Researcher: How does a small helical binder cover exposed hydrophobic side chains on a set of strands while also suiting the polar groups and loop backbone around them? That is the problem at this site on the bacterial large ribosomal subunit protein bL21.

The target sequence is: MTIAVIATGGKQYIVTKDTKVRVEKIDGKKGDTVTFDTVLLIADDAGKACKLGTPKIAGAVVTAKILRQGRAKKVIIGKYKNKTRYRRTQGHKQYFTEVEISNIQEKKG

The starting binder, 83 residues long, is: GVRDLLRALRNAIPSNAYDLYDELARAAIKAAREGDFRRLREIERLFRRLRRKFRGEPDIVNIINAVRLQMRYLFRRARARMQ

Predicted complex (target, then binder):
């Protein structure tokens, strides 16, 4: 099984085919195909055949399909049993796009 | 080993940084596969030091972060097999 690390929206994500990942918001709707062309690492899941970018792996892409757009909630207090949970914060929450990884390609074509 | 990688990284120049990170990646993967948690903590501290040293080099920082994510992935797999 191939794993990859992609960079998008200033963050890095480890991905494999057919997995769901929440990334920084990307414009689009459910069913849209997204291509991540900043691939920093590709390896097998045993840690063999590791390839690193310099700074990215030229020609490598990861394709995915948008599942939904969402908004993350922030929990401030919640570990003590007699504490009130605070579920709402002021201002904007972090928006995310959930995608399902379709393919990891080491080279275009 | 890890001690040799630490010495090399302290002397690294930007043009050689990617080769050193490949060696570090292999050491981290080996430690994760063997369940060597103490060595994994030492390698994690090394990643933090590297990010500070190269904080003006976002491309290098991105590679450091990518290797760290792979190490954590292999670590979780090794722990799941032990459970």
């Amino acid at each position: 099984m191939t794993i990859a690390v992609i960079a998008t929206g200033g963050k890095q994500y480890i991905v494999t085919k057919d997995t769901k990942v929440r990334v920084e918001k990307i414009d689009g709707k459910k069913g849209d195909t997204v291509t991540f062309d900043t691939v920093l690492l590709i390896a097998d899941d045993a840690g063999k055949a590791c390839k690193l970018g310099t700074p990215k792996i030229a020609g490598a892409v990861v394709t995915a399909k948008i599942l939904r757009q969402g908004r993350a909630k922030k929990v401030i207090i919640g570990k003590y049993k007699n504490k009130t949970r605070y579920r709402r914060t002021q201002g904007h929450k972090q928006y995310f796009t959930e995608v399902e990884i379709s393919n990891i390609q080491e080279k275009k074509g | 080993g890890v001690r040799d990688l630490l010495r090399a990284l302290r002397n690294a120049i930007p043009s050689n940084a990617y080769d050193l990170y490949d060696e570090l990646a292999r050491a981290a993967i080996k430690a994760a596969r063997e369940g060597d948690f103490r060595r994994l903590r030492e390698i994690e501290r090394l990643f933090r030091r590297l990010r500070r040293k190269f904080r003006g080099e976002p491309d290098i920082v991105n590679i450091i972060n990518a290797v760290r994510l792979q190490m954590r992935y292999l670590f979780r797999r090794a722990r799941a097999r032990m459970q």

Modeller: All the structures and binding effects we discuss are computed, with no measurement behind them. The binder's fourth helix lies across the target's strands, meeting Ile3, Val5, Ile14, Leu40, Leu41 and Leu52 and hydrogen-bonding to Gln12. Its second helix reaches the target's loops around Gly47 and Pro55. Each variant is compared with the incumbent, the best design so far.

Researcher: What does Leu69→Phe do on the binder's fourth helix?

Modeller: It gives a far poorer predicted binder. Leu69 rests against the target's Val5, Gln12 and Tyr13, and with phenylalanine the complex cannot be modelled reliably. Both residues are hydrophobic, so the trouble may be the size and rigid shape of the ring.

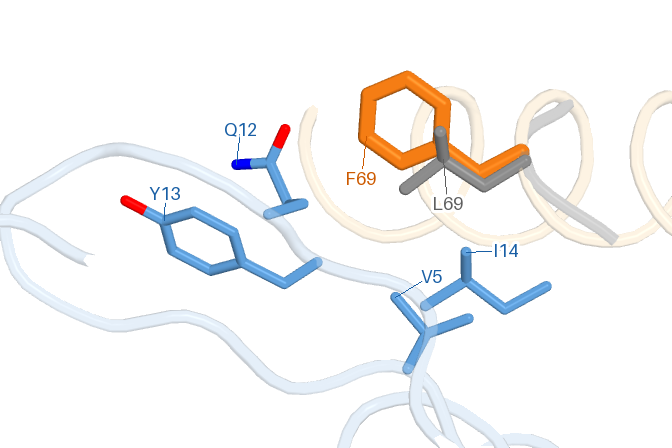
Leu69→Phe beside target Val5, Gln12, Tyr13 and Ile14, with the old side chain gray, the new one orange and the target's residues blue. The close-ups each come from a single predicted structure, whose polar contacts are dashed; the description keeps to bonds found in a majority of the models.

Researcher: And Ala66→Arg, a turn earlier on that helix?

Modeller: That swap is predicted to be very harmful. The alanine's methyl group sits against the target's Val5 and Leu40. The variant's placement is uncertain, but a long, charged side chain probably fits badly where the helix runs so close to nonpolar groups.

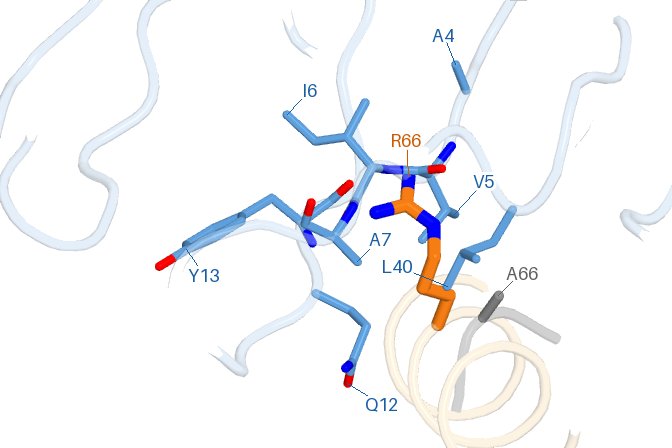
Ala66→Arg, overlaid on the earlier design's pose, with target residues including Val5, Gln12 and Leu40.

Researcher: On the second helix, how does Tyr18→Glu fare?

Modeller: This variant is a poorer predicted binder. Tyr18 lies against the target's Thr54 and Pro55, whereas glutamate yields no dependable arrangement. Aromatic rings often stack well on proline, and a carboxylate is unlikely to replace that broad face.

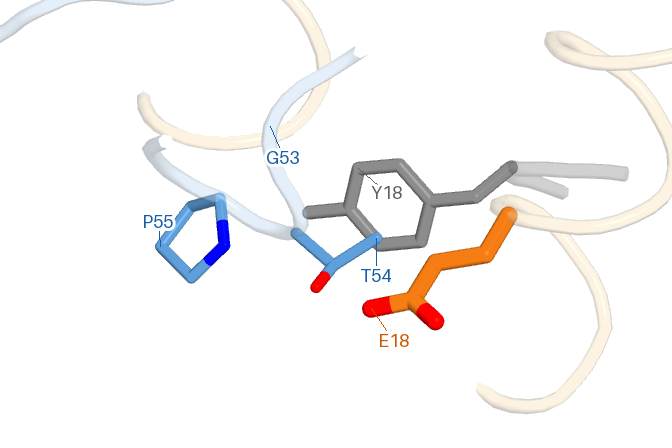
Tyr18→Glu beside target Gly53, Thr54 and Pro55.

Researcher: What about Tyr18→Thr?

Modeller: It is also predicted to be harmful, and its contacts cannot be assigned with confidence. Threonine is uncharged, so charge alone cannot explain both results. The shared loss is the ring, which suggests that its reach to the target's Thr54 and Pro55 matters.

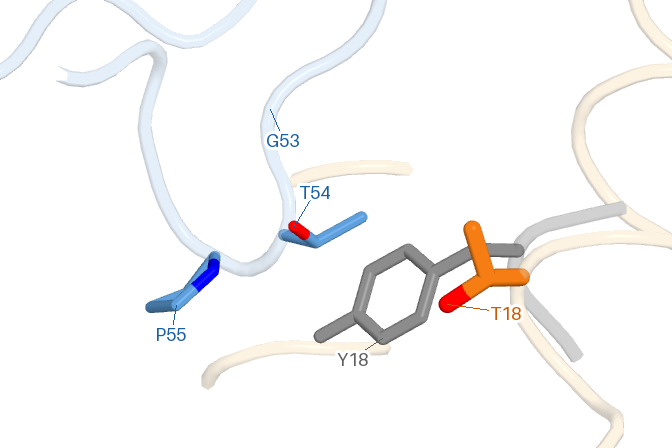
Tyr18→Thr beside target Gly53, Thr54 and Pro55.

Researcher: What happens with Arg77→Lys, late in the fourth helix?

Modeller: The swap is predicted to be harmless, with no real gain, so arginine stays. Arg77 touches the target's Asp45; lysine keeps that contact and forms a salt bridge. Either flexible, positive side chain appears to suit this acidic neighbour.

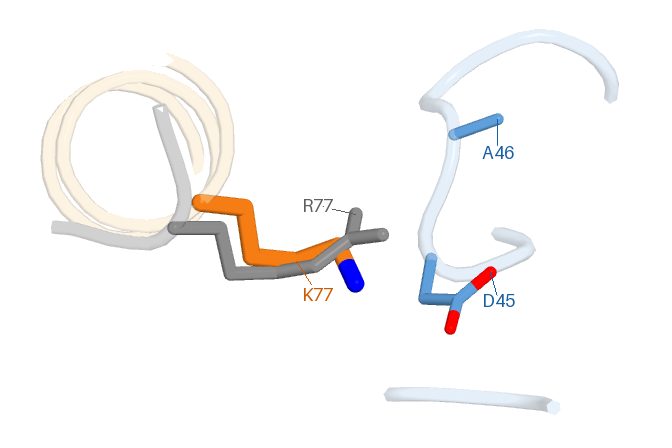
Arg77→Lys near target Asp45 and Ala46.

Researcher: How about Gln70→Asp, in the middle of that helix?

Modeller: The result is a much poorer predicted binder. Gln70 leans on the target's Ile3 and Leu41, and no trustworthy complex emerges with aspartate. A shorter side chain may lose that reach, while its charge would be costly to strip of water beside hydrophobic residues.

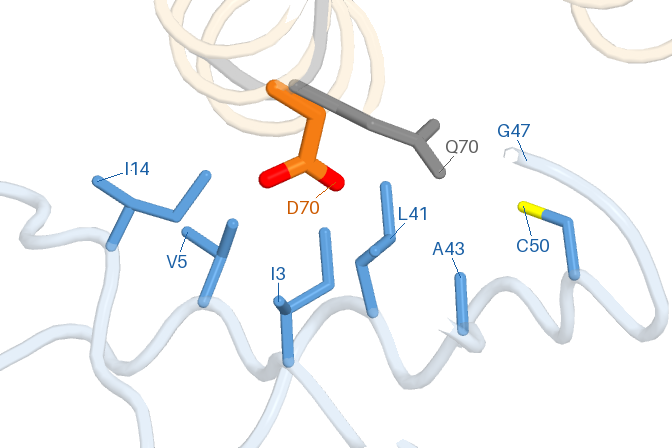
Gln70→Asp, overlaid on the earlier design's pose, with target residues including Ile3, Leu41 and Ala43.

Researcher: What does Arg77→Tyr do?

Modeller: It is predicted to be strongly harmful, and leaves the binding geometry unresolved. Since lysine is tolerated here, the likely loss is positive charge or flexibility next to the target's Asp45. Tyrosine takes away both, so the two explanations cannot be separated.

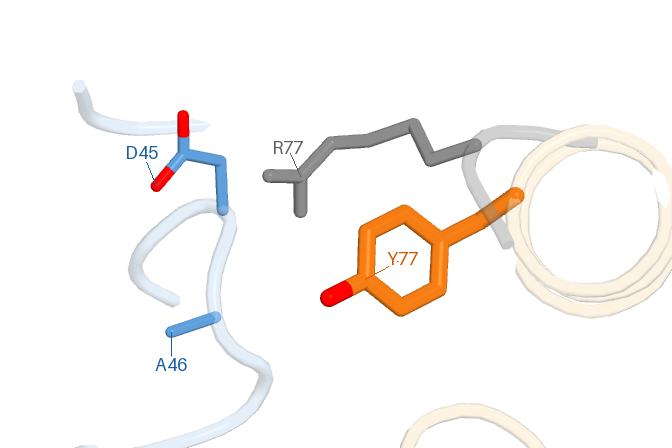
Arg77→Tyr, overlaid on the earlier design's pose, near target Asp45 and Ala46.

Researcher: And Ile29→Phe, on the second helix?

Modeller: Predicted binding is about the same, and the incumbent stands. The residue's contact moves from the target's Gly47 to Cys50, while binder Leu69 loses touch with target Val5 and Tyr13. The larger side chain seems to rearrange the packing without improving it.

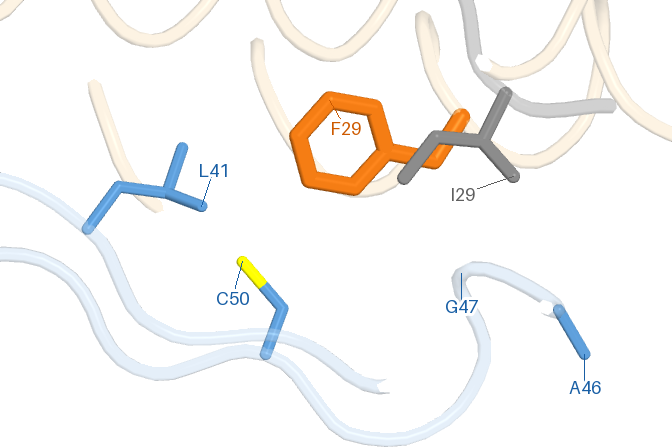
Ile29→Phe with target Leu41, Ala46, Gly47 and Cys50.

Researcher: How does Ala66→Leu compare with the incumbent?

Modeller: It is a far poorer predicted binder. Alanine's fit against the target's Val5 and Leu40 gives way to an uncertain placement. Leucine is nonpolar like those neighbours, yet it fares as arginine does, pointing to lack of room as the common problem.

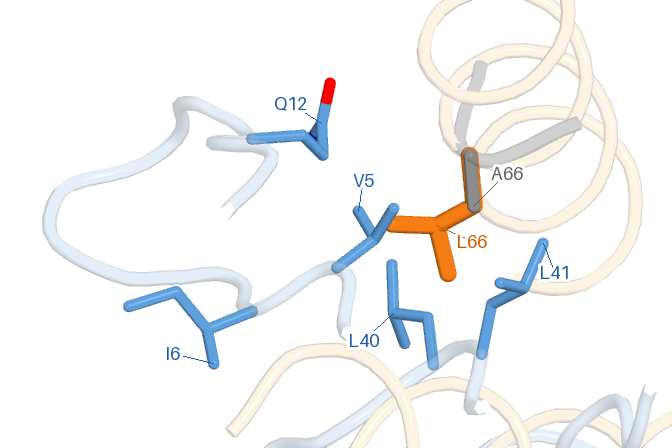
Ala66→Leu, overlaid on the earlier design's pose, with target residues including Val5, Gln12 and Leu40.

Researcher: What about Ile64→Val, also on the fourth helix?

Modeller: That is predicted to be neutral and is not carried forward. Neither side chain makes a lasting contact with the target, which plausibly explains why trimming one carbon matters so little.

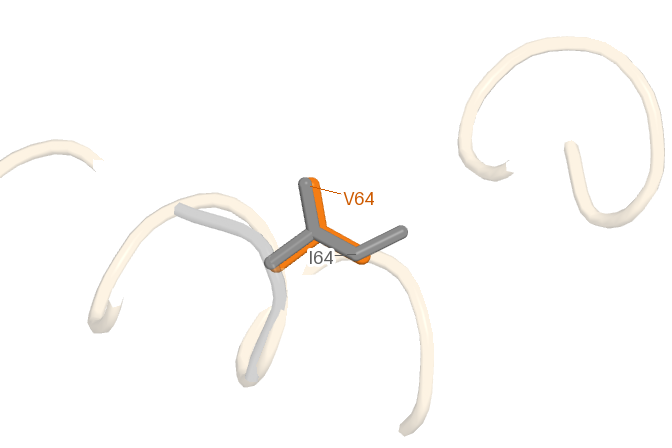
Ile64→Val, with no target residue close enough to be drawn.

Researcher: What comes of Asp59→Lys, near the start of that helix?

Modeller: This swap is predicted to be very harmful. Asp59 touches the target's Pro55, and the lysine variant has no reliable bound position. The reversed charge or extra length could be responsible, but a contact with proline does not itself explain so large an effect.

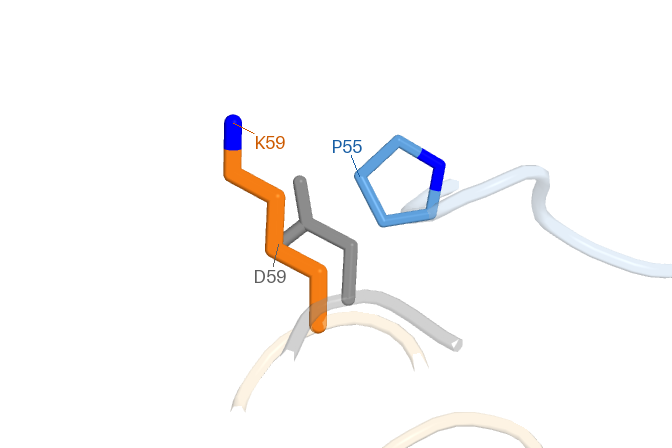
Asp59→Lys beside target Pro55.

Researcher: And Gln70→Phe?

Modeller: This is a far better predicted binder and becomes the incumbent. Phenylalanine keeps glutamine's contacts with the target's Ile3 and Leu41 and extends to Ala43 and Gly47. Binder Arg33 also gains contact with target Gly47, though binder Leu69 loses target Val5. The ring probably covers this hydrophobic patch more fully than glutamine or aspartate can, without burying a polar group.

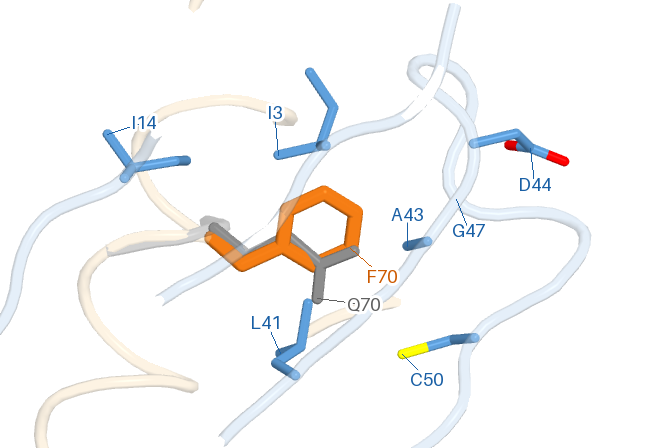
Gln70→Phe among target residues including Ile3, Leu41, Ala43 and Gly47.

Researcher: With Phe70 now in the binder, what does Asn65→Gln do on the same helix?

Modeller: It leaves predicted binding essentially unchanged, so asparagine stays. Glutamine still touches the target's Gln12 but loses the hydrogen bond to it, while binder Asn62 gains contact with target Leu40. That bond may be worth little, or the new packing may offset its loss.

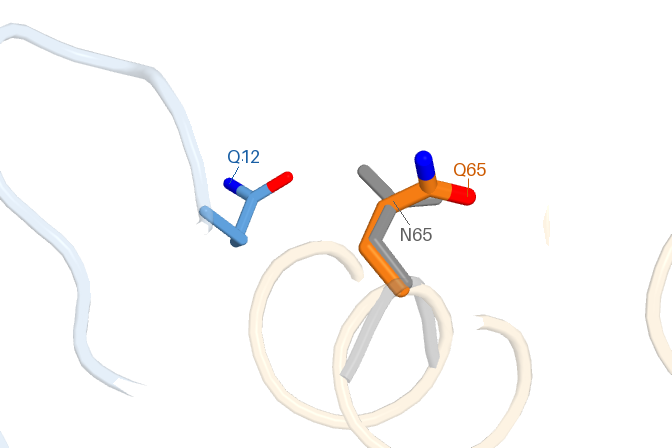
Asn65→Gln beside target Gln12.

Researcher: How does Phe70→Trp fare?

Modeller: It makes a poorer predicted binder than the incumbent. Tryptophan keeps the target's Leu41 and Ala43 and reaches Cys50, but gives up Ile3 and Gly47. Binder Arg33 and Leu74 also lose contact with that glycine, suggesting that the larger ring disturbs the fit against the loop.

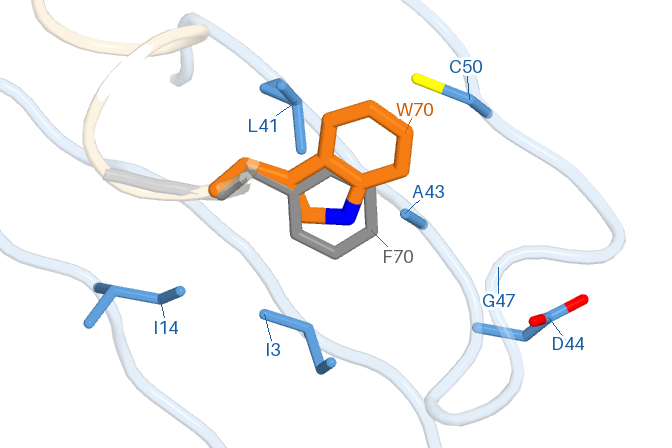
Phe70→Trp among target residues including Ile3, Leu41, Ala43, Gly47 and Cys50.

Researcher: What about Tyr21→Leu, on the second helix?

Modeller: The swap is predicted to be helpful, and it joins Phe70 in the incumbent. Tyrosine only grazes the target's Leu40, Leu52 and Gly53, and leucine just brushes Leu52. Elsewhere, binder Asn62 and Ala66 gain backbone hydrogen bonds with target Gln12, replacing Asn62's earlier bond. Binder Ile63 gains target Leu52 and loses Pro55, while binder Phe70 loses target Gly47. The benefit may be indirect, with a smaller side chain letting the fourth helix settle differently.

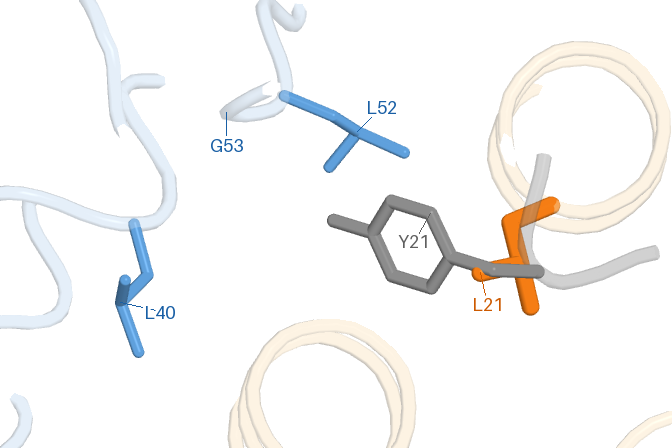
Tyr21→Leu near target Leu40, Leu52 and Gly53.

Researcher: What happens with Asp59→Gly?

Modeller: It is predicted to be harmless, though it does not displace the incumbent. Contact with the target's Pro55 becomes marginal, so the aspartate side chain appears dispensable in this design. The earlier lysine result may therefore reflect what lysine introduces more than what it removes.

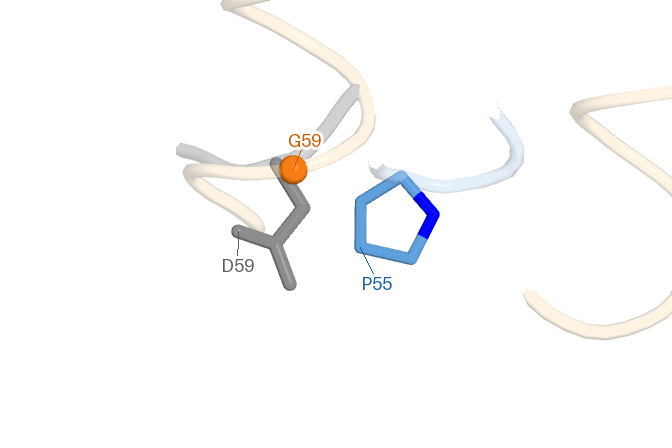
Asp59→Gly beside target Pro55.

Researcher: And Phe70→Arg?

Modeller: That variant is a much poorer predicted binder. Arginine retains the target's Leu41 and Ala43 and hydrogen-bonds to the backbone of Asp44, but loses Ile3. The bond apparently cannot pay for replacing a ring with a charge on a hydrophobic patch, which agrees with the aspartate result.

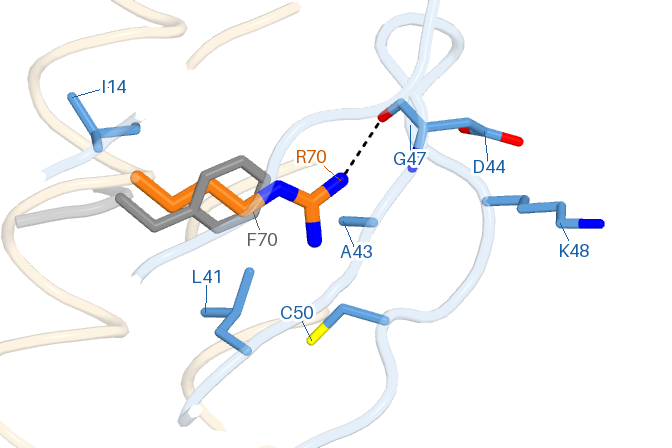
Phe70→Arg among target residues including Leu41, Ala43 and Asp44.

Researcher: What does Ile29→Gln do?

Modeller: It produces a better predicted binder, which takes over as incumbent. Isoleucine at this stage rests on the target's Gly47 and Cys50; glutamine instead hydrogen-bonds to the backbone of target Ala49. Binder Tyr73 also gains a hydrogen bond to target Asp45, while binder Phe70 loses target Ile3. Exposed loop backbone offers polar partners, which may be why an amide helps where phenylalanine's extra bulk makes no difference.

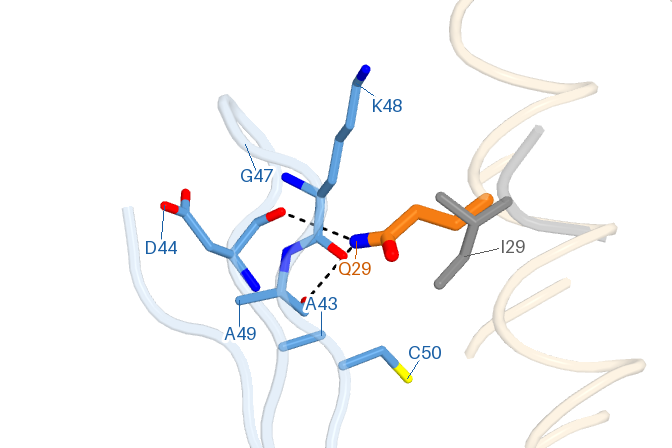
Ile29→Gln with target residues including Gly47, Ala49 and Cys50.

Researcher: How about Ile63→Ser, on the fourth helix?

Modeller: This is predicted to be harmful. Isoleucine nestles against the target's Leu40, Leu52 and Gly53, whereas serine only skims Leu40, Gly53 and Pro55. The small polar side chain probably leaves the two leucines poorly covered.

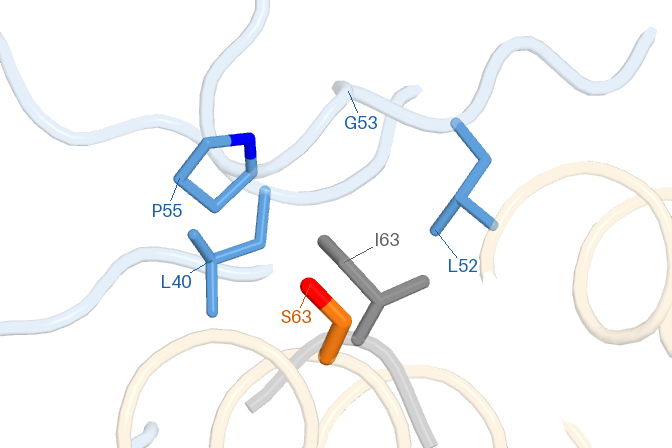
Ile63→Ser with target Leu40, Leu52, Gly53 and Pro55.

Researcher: Which design comes out best overall?

Modeller: The one carrying Tyr21→Leu/Ile29→Gln/Gln70→Phe. It is a far better predicted binder than the starting design, and its interface is modelled with confidence.

Its sequence is: GVRDLLRALRNAIPSNAYDLLDELARAAQKAAREGDFRRLREIERLFRRLRRKFRGEPDIVNIINAVRLFMRYLFRRARARMQ

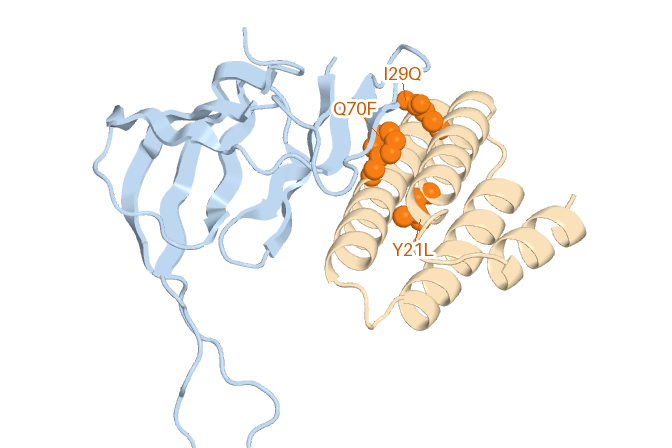
The whole final complex, with the target pale blue, the binder pale orange and the side chains that differ from the start as orange spheres.

Researcher: So what does this target want from a binder?

Modeller: The predictions favor a helix with carefully sized hydrophobic side chains facing the strands. Binder position 70 does best with phenylalanine against the target's Leu41 and Ala43. Binder Ile63 covers target Leu40 and Leu52, a small alanine at binder position 66 fits against target Val5 and Leu40, and binder Leu69 lies along target Gln12 and Tyr13.

Around that core, they favor binder side chains matched to the loops: the Tyr18 ring on target Pro55, the Gln29 amide at the backbone of target Ala49, and arginine or lysine at 77 beside target Asp45, which binder Tyr73 also hydrogen-bonds. Leucine is preferred to tyrosine at binder position 21, despite little direct contact.

In the binder, they argue against extra bulk at 66 and 69, either charge or an oversized ring at 70, serine at 63, lysine at 59, tyrosine at 77 and loss of the ring at 18.